A helical protein surface that mixes greasy and charged side chains poses two problems at once. A binder has to cover the exposed hydrocarbon, and it has to offer partners to the polar groups that it cuts off from water. The site here lay on the helices of the lysozyme inhibitor LprI N-terminal domain-containing protein from Enterobacterales, and the binder was a 123-residue nanobody. All structures and effects on binding came from computation, with none measured by experiment.

Target sequence: MKTKIISFTLLMLLSFSGGAALNQNESKQLSDINSRSNNKVTDALKELDKAEVAQVDNNPEMKKQISDLRASWDVMINKKCQLETFESNGTDAKTADFNQCLAKEYLKETEYFNGMLP

Starting nanobody: EVQLLESGGGEVQPGGSLRLSCAASGFIFDGATMSWYRQAPGKQREWVSTINRDGSTEYAESVKGRFTISRDNAKNTLYLQMSSLRAEDTAVYYCAKPLGAGGDPRSGEMHYWGQGTLVTVKP

In silico complex, binder last:
């Protein structure tokens, strides 16, 4: 199983505390990491929404097929990322690891829609 | 970009009815899960109802039997029909679309939000 860079980075931050609970500085660092990772997912999803709309505009007769694909693919992404980040469950690293997986997968979906029917 | 615009709020007597609307744009409405949330003064925002892309619906216990969520895919509009209104229903009501795959009304998933519409149930 491959170790993700974000998981390693987050573990290094947590090792700073030396205790079971995070101190104020470590809690702020974790909150900042999680906030930035949420923003990456938000940005990726905005681009994906735009890409899907553009495809439907170019191919209005396929609106249902495109929207069905989007919905199924997003469900698959959620399940895939739950699987890929299973080892982070119950740790402080979970949010950022999961969000990094989501953002990467949504980018792939955006690239598909942007490159569809070259 | 995604835009959600609520309307239909106002003042109403206890036991009265209102229908809220949410005009949506910037995404493929037919393919999206849509929800209503509300926030009473001084309280946290709470989930009210969800309608999935397949048309299935879910409701918070506090509104079951009194509120009906619906959608009109041709008009890109989400609705909330509210009946038997009570003072406890006074809140700003928000239209919401989850950013990701959605479908689970539990927290943790970020949403696009409208600006809200105020519903006041007069004593």
């Amino acid at each position: 199983m491959k170790t993700k860079i974000i998981s390693f980075t987050l573990l290094m931050l947590l090792s700073f505390s030396g205790g079971a609970a995070l101190n104020q500085n470590e809690s702020k660092q974790l909150s900042d990491i999680n906030s930035r990772s949420n923003n990456k997912v938000t940005d990726a999803l905005k681009e994906l929404d735009k890409a899907e709309v553009a495809q439907v505009d170019n191919n209005p007769e396929m609106k249902k097929q495109i929207s069905d694909l989007r919905a199924s693919w997003d469900v698959m992404i959620n399940k895939k990322c739950q699987l890929e980040t299973f080892e982070s469950n119950g740790t402080d690293a979970k949010t950022a690891d999961f969000n990094q997986c989501l953002a990467k997968e949504y980018l792939k979906e955006t690239e598909y829609f942007n490159g569809m029917l070259p | 970009e995604v835009q959600l615009l609520e309307s239909g709020g106002g003042e109403v007597q206890p036991g009265g009815s209102l229908r809220l609307s949410c005009a949506a744009s910037g995404f493929i409405f037919d393919g999206a899960t849509m929800s209503w949330y509300r926030q009473a003064p001084g309280k946290q925002r709470e989930w009210v109802s969800t309608i999935n892309r397949d048309g299935s619906t879910e409701y918070a216990e506090s509104v079951k039997g009194r509120f009906t969520i619906s959608r009109d895919n041709a008009k890109n509009t989400l609705y909330l029909q509210m009946s038997s209104l009570r003072a406890e229903d006074t809140a700003v009501y928000y239209c919401a679309k989850p950013l990701g795959a959605g479908g689970d009304p539990r927290s943790g998933e970020m949403h696009y939000w409208g600006q809200g519409t105020l519903v006041t149930v007069k004593p």

Residues are numbered sequentially along each chain, without an antibody numbering scheme. Each variant was made from, and compared with, the best design so far, called the working design.

## Variant 1: A101S

A101S, in the CDR3 loop, left predicted affinity about the same and was not kept. Alanine had rested against target Asp74, whereas serine hydrogen-bonded to it and touched target Arg70. The pose shifted, giving binder Asp104 and Pro105 new contacts while binder Tyr112 lost target Lys46 and Asp49. The gains and losses may have cancelled.

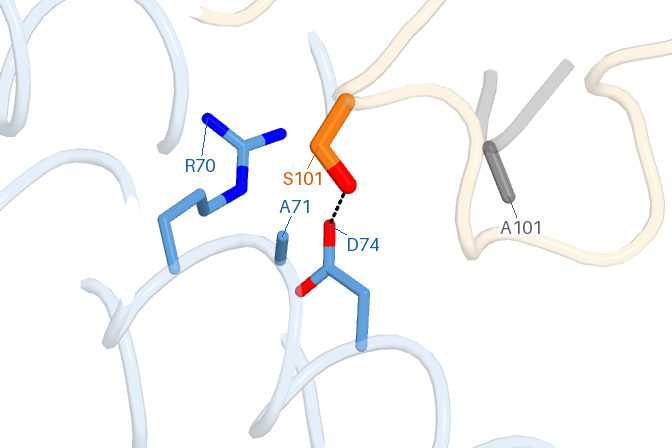
A101S near target Arg70, Ala71 and Asp74, with the old binder laid onto the new pose, the old side chain gray, the new one orange and target residues blue. Here and below, any dashes link polar atoms that lie close in one sampled model; only those that persist from model to model count as bonds in the text.

## Variant 2: I28D

Predicted affinity was far lower with I28D, in CDR1. Isoleucine had nestled among target Glu52, Val53, Val56 and Lys63, and the variant could not be placed reliably. Two valines and the carbon stems of long charged side chains make a greasy patch, where burying a carboxylate beside a glutamate was probably costly.

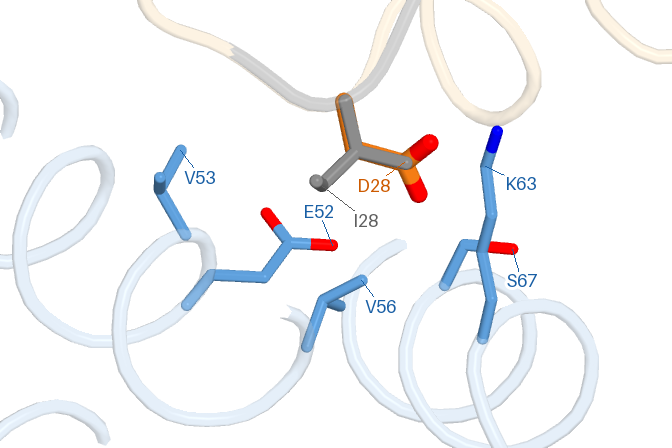
I28D laid onto the earlier pose, among target Glu52, Val53, Val56 and Lys63.

## Variant 3: A101N

With A101N, predicted affinity was essentially unchanged, so alanine stayed. Asparagine traded the contact with target Asp74 for a hydrogen bond to Glu52 and packing against Arg70. In the shifted pose, binder Arg106 reached target Asn38 and Val41, but binder Tyr112 lost its hydrogen bond to target Asp49. New contacts again brought no evident net benefit.

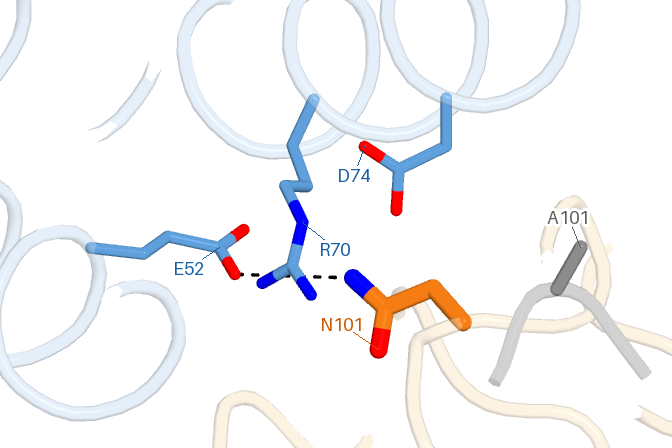
A101N near target Glu52, Arg70 and Asp74, with the old binder laid onto the new pose.

## Variant 4: M110Y

The CDR3 mutation M110Y gave higher predicted affinity and entered the working design. Methionine had lain against target Asn38 alone. Tyrosine kept that contact, extended to target Val41, and hydrogen-bonded to target Asn38 and Asn99. A broad, rigid ring plausibly covered this surface better than a flexible chain, although this variant could not separate the ring's contribution from the hydroxyl's.

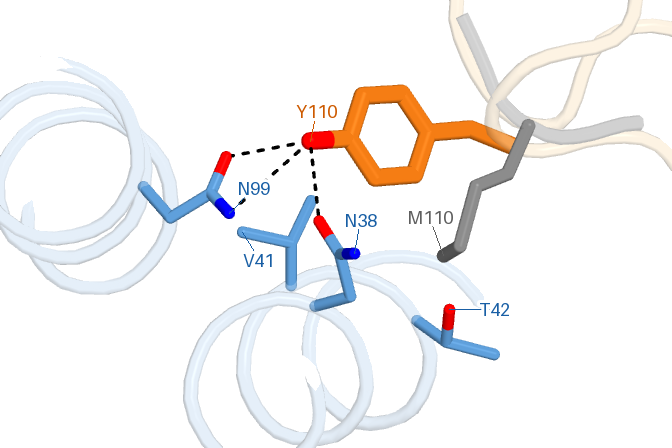
M110Y beside target Asn38, Val41, Thr42 and Asn99.

## Variant 5: K97W

K97W, at the base of CDR3, made predicted affinity much lower. Lysine had formed a salt bridge with target Asp49, despite lying near the positive charge of target Arg70. With tryptophan, no dependable pose emerged. The mutation removed any repulsion from the arginine, but the lost ion pair, the added bulk or both apparently mattered more.

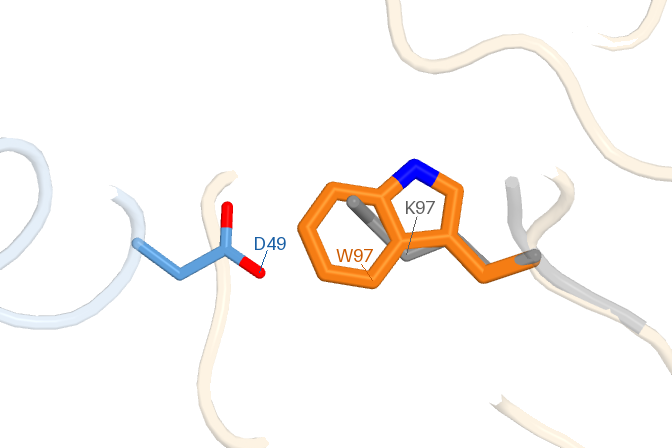
K97W laid onto the earlier pose, beside target Asp49.

## Variant 6: F27I and D30G

Together, the CDR1 mutations F27I and D30G lowered predicted affinity sharply. Binder Phe27 had only grazed target Val53, while binder Asp30 had leaned on target Lys63 and formed a salt bridge with it. The variant's placement was uncertain. Removing an aromatic ring and adding a flexible glycine may have unsettled the loop, but neither mutation could be blamed individually.

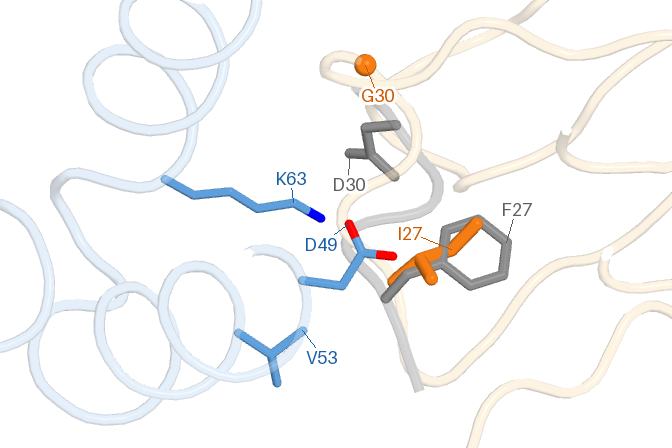
F27I and D30G with target Asp49, Val53 and Lys63.

## Variant 7: F27N and L99I

Predicted affinity was far lower for F27N with L99I. In CDR3, Leu99 had covered target Thr42 and Leu45, and its backbone had hydrogen-bonded to target Arg70. No reliable pose showed what became of these contacts. Isoleucine branches closer to the backbone than leucine and might have fitted poorly. Alternatively, binder Phe27, despite its slight contact with the target, might have been supporting CDR1.

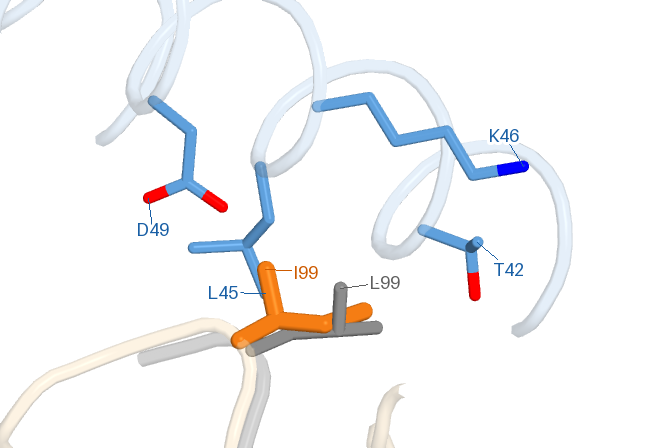
L99I laid onto the earlier pose, near target Thr42, Leu45, Lys46 and Asp49.

## Variant 8: G102Y and Y110T

Combining G102Y and Y110T in CDR3 gave lower predicted affinity. Binder Gly102 had made a backbone hydrogen bond to target Asn78, whereas the new tyrosine lay against target Val75. Threonine at 110 kept none of the ring's contacts with target Asn38, Val41 and Asn99, and binder Ile28 lost touch with target Lys63. The new packing probably failed to repay these losses.

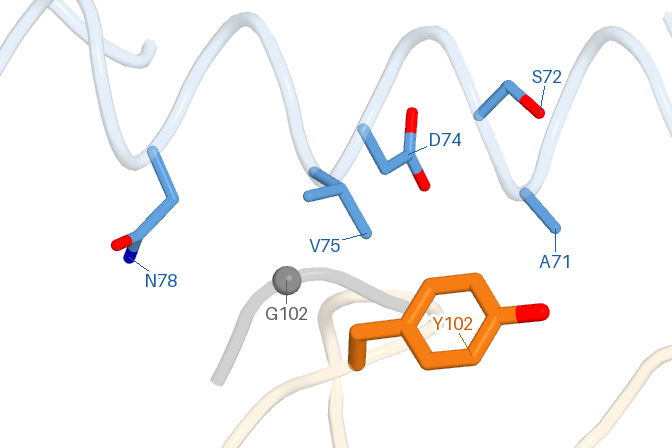
G102Y near target Asp74, Val75 and Asn78.

## Variant 9: I28M and D30E

The pair I28M and D30E produced much lower predicted affinity. Methionine still reached target Val56 and Lys63 but gave up Glu52 and Val53. Glutamate preserved the salt bridge to target Lys63, and binder Arg53 gained a hydrogen bond to target Ser67. Poorer coverage of the greasy patch was a plausible cause, though the longer acid may have contributed. Conserving chemical class did not conserve fit.

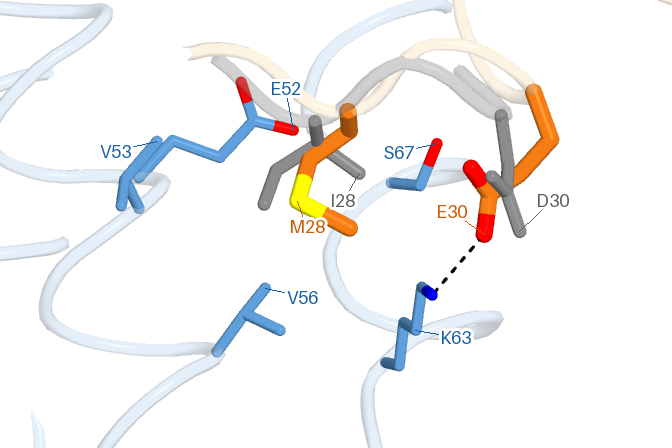
I28M and D30E with target Glu52, Val53, Val56 and Lys63.

## Variant 10: R53D

Reversing a CDR2 charge with R53D left predicted affinity far lower. Arginine had paired with target Asp68 and rested on target Ala71, and the variant had no trustworthy pose. Aspartate would have replaced an attraction with two neighboring negative charges while offering less carbon for packing, which likely explained the drop.

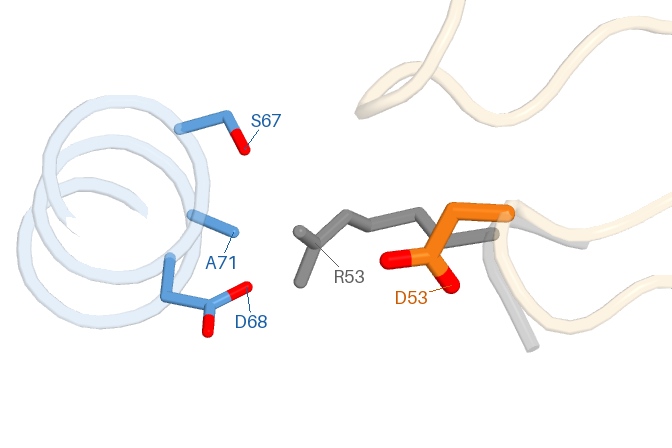
R53D beside target Ser67, Asp68 and Ala71.

## Variant 11: D30L

On its own, D30L greatly lowered predicted affinity. Aspartate had provided packing and a salt bridge at target Lys63, and the leucine variant could not be positioned with confidence. The mutation removed a charge and added hydrophobic bulk at once, so it did not establish that the salt bridge was essential. A larger, greasy side chain may simply have been unsuited to this polar spot.

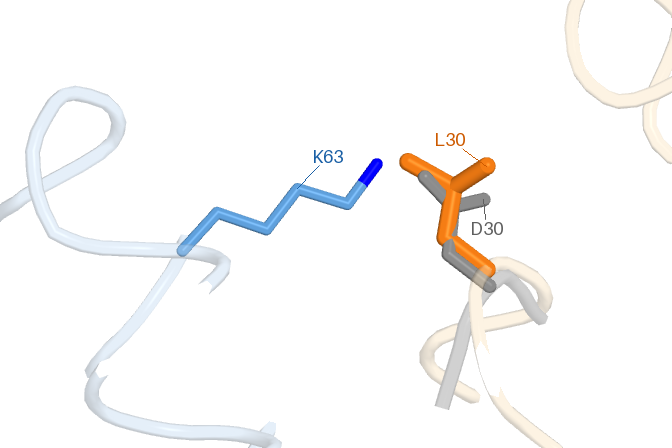
D30L laid onto the earlier pose, next to target Lys63.

## Variant 12: G103V and Y112E

Predicted affinity was higher with G103V and Y112E, and both CDR3 mutations joined M110Y in the working design. Binder Tyr112 had lain along target Lys46 and hydrogen-bonded to target Asp49, whereas glutamate formed a salt bridge with that lysine. Binder Gly103 had brushed target Asn78, and valine made no lasting contact. The ion pair was the more visible explanation, but valine could also have helped by restricting the loop's motion.

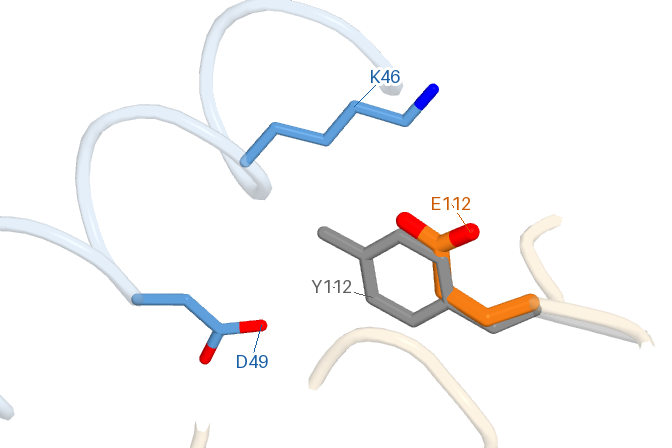
Y112E beside target Lys46 and Asp49.

## Variant 13: G26L and I28R

G26L with I28R, both in CDR1, gave far lower predicted affinity. Binder Gly26 had skimmed target Val53, and binder Ile28 had covered the patch around target Val53 and Val56. The nanobody now took a different pose, in which neither new side chain held a steady contact. As with aspartate, a charge at 28 probably suited the patch poorly, although the leucine may have shared responsibility.

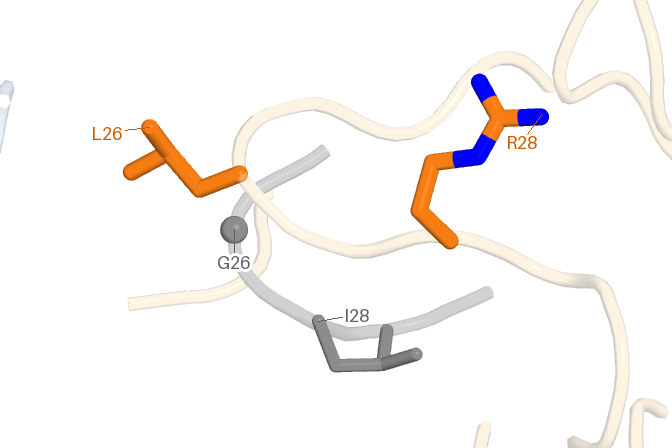
G26L and I28R, with the old binder laid onto the new pose and no target residue close enough to draw.

## Variant 14: I28L and G102N

The variant carrying I28L and G102N had lower predicted affinity. Leucine retained target Glu52 and Val56 and added Ser67, but lost Val53 and Lys63. Binder Gly102 had been only lightly touching target Asp74 and Asn78, while asparagine packed against Asn78 and hydrogen-bonded to target Tyr106. The altered shape at 28, or the loss of glycine's backbone freedom, may have outweighed these additions.

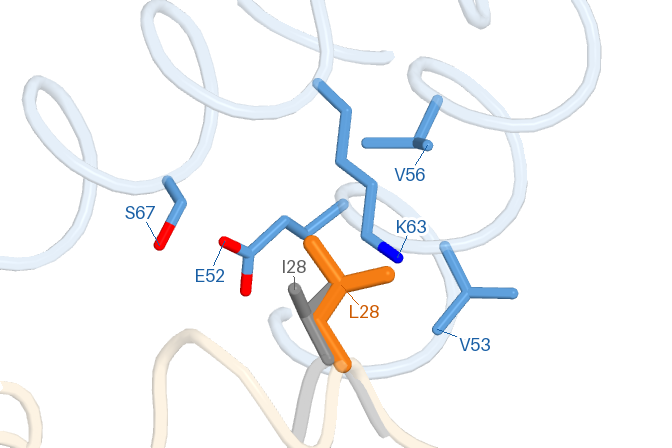
I28L among target Glu52, Val53, Val56, Lys63 and Ser67.

## Variant 15: D30S and Y110F

D30S and Y110F together raised predicted affinity, and both were carried into the working design. Serine gave up the salt bridge and made only glancing contact with target Lys63. Phenylalanine stayed against target Asn38 and Val41, without tyrosine's hydrogen bonds to Asn38 and Asn99.

The contacts alone did not explain the gain. Polar groups must shed water to pair at an interface, and perhaps these had not repaid that cost. Unlike leucine, serine also kept position 30 small and polar. Neither mutation was tested alone.

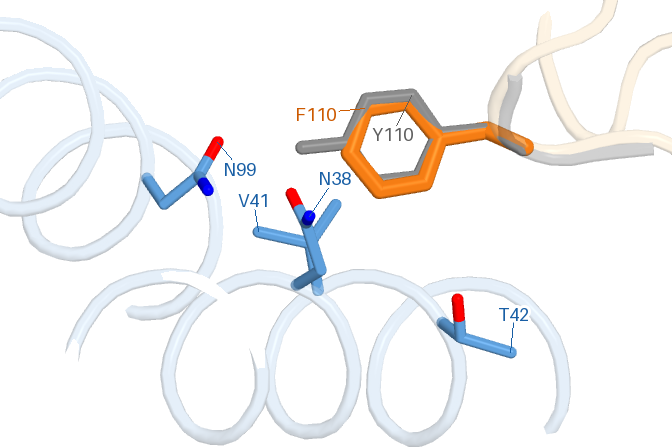
Y110F beside target Asn38, Val41, Thr42 and Asn99.

## Variant 16: G31Y and V103I

With G31Y in CDR1 and V103I in CDR3, predicted affinity was much lower. Binder Gly31 had scarcely reached target Ser67, whereas tyrosine lay across target Lys63, Lys64 and Ser67. Isoleucine, like valine, grazed target Leu45, and it also brushed target Tyr106. Meanwhile binder Arg53 lost its packing against target Ala71. The added bulk may have disturbed CDR2's fit, but the contacts did not clearly account for so large a drop.

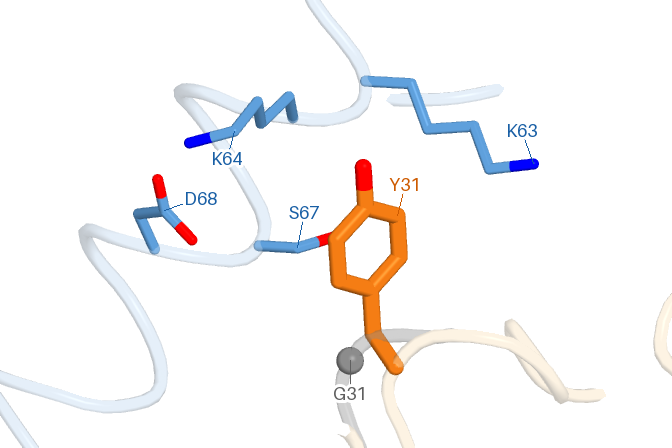
G31Y near target Lys63, Lys64, Ser67 and Asp68.

## The resulting design

The best design overall was variant 15, which differed from the start by D30S, G103V, M110F and Y112E. Its predicted affinity was far higher than the starting nanobody's, and its interface was modelled with moderate confidence.

Final sequence: EVQLLESGGGEVQPGGSLRLSCAASGFIFSGATMSWYRQAPGKQREWVSTINRDGSTEYAESVKGRFTISRDNAKNTLYLQMSSLRAEDTAVYYCAKPLGAGVDPRSGEFHEWGQGTLVTVKP

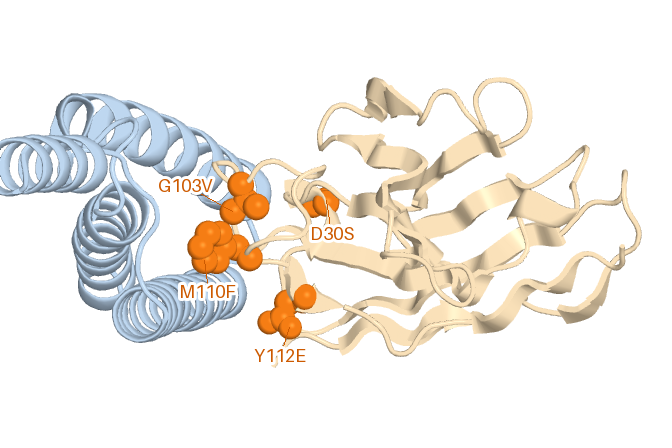
The whole final complex, with the target pale blue, the binder pale orange and the side chains that differ from the start as orange spheres.

## What the target wanted from a binder

The predictions favored three well-fitted hydrophobic side chains: Ile28 against target Glu52, Val53, Val56 and Lys63, Leu99 against target Thr42 and Leu45, and an aromatic ring at 110 against target Asn38 and Val41. That ring did not need a hydroxyl. Alongside these they favored complementary charges, with binder Arg53, Lys97 and Glu112 paired with target Asp68, Asp49 and Lys46, respectively.

Small residues completed the modelled interface. The backbones of binder Ala101 and Gly102 hydrogen-bonded to target Asp74 and Asn78, and position 101 also tolerated serine or asparagine. Position 30 appeared to suit a short polar side chain, charged or not.

The predictions argued against a charge at 28, an acid at 53, tryptophan at 97 and leucine at 30. Even methionine and leucine at 28 appeared only in variants with lower predicted affinity, as did replacements of binder Gly26, Phe27, Gly31, Leu99 and Gly102, though each came with a second mutation. Overall, the predictions favored close fit and matched charge over simply adding bulk or hydrogen bonds.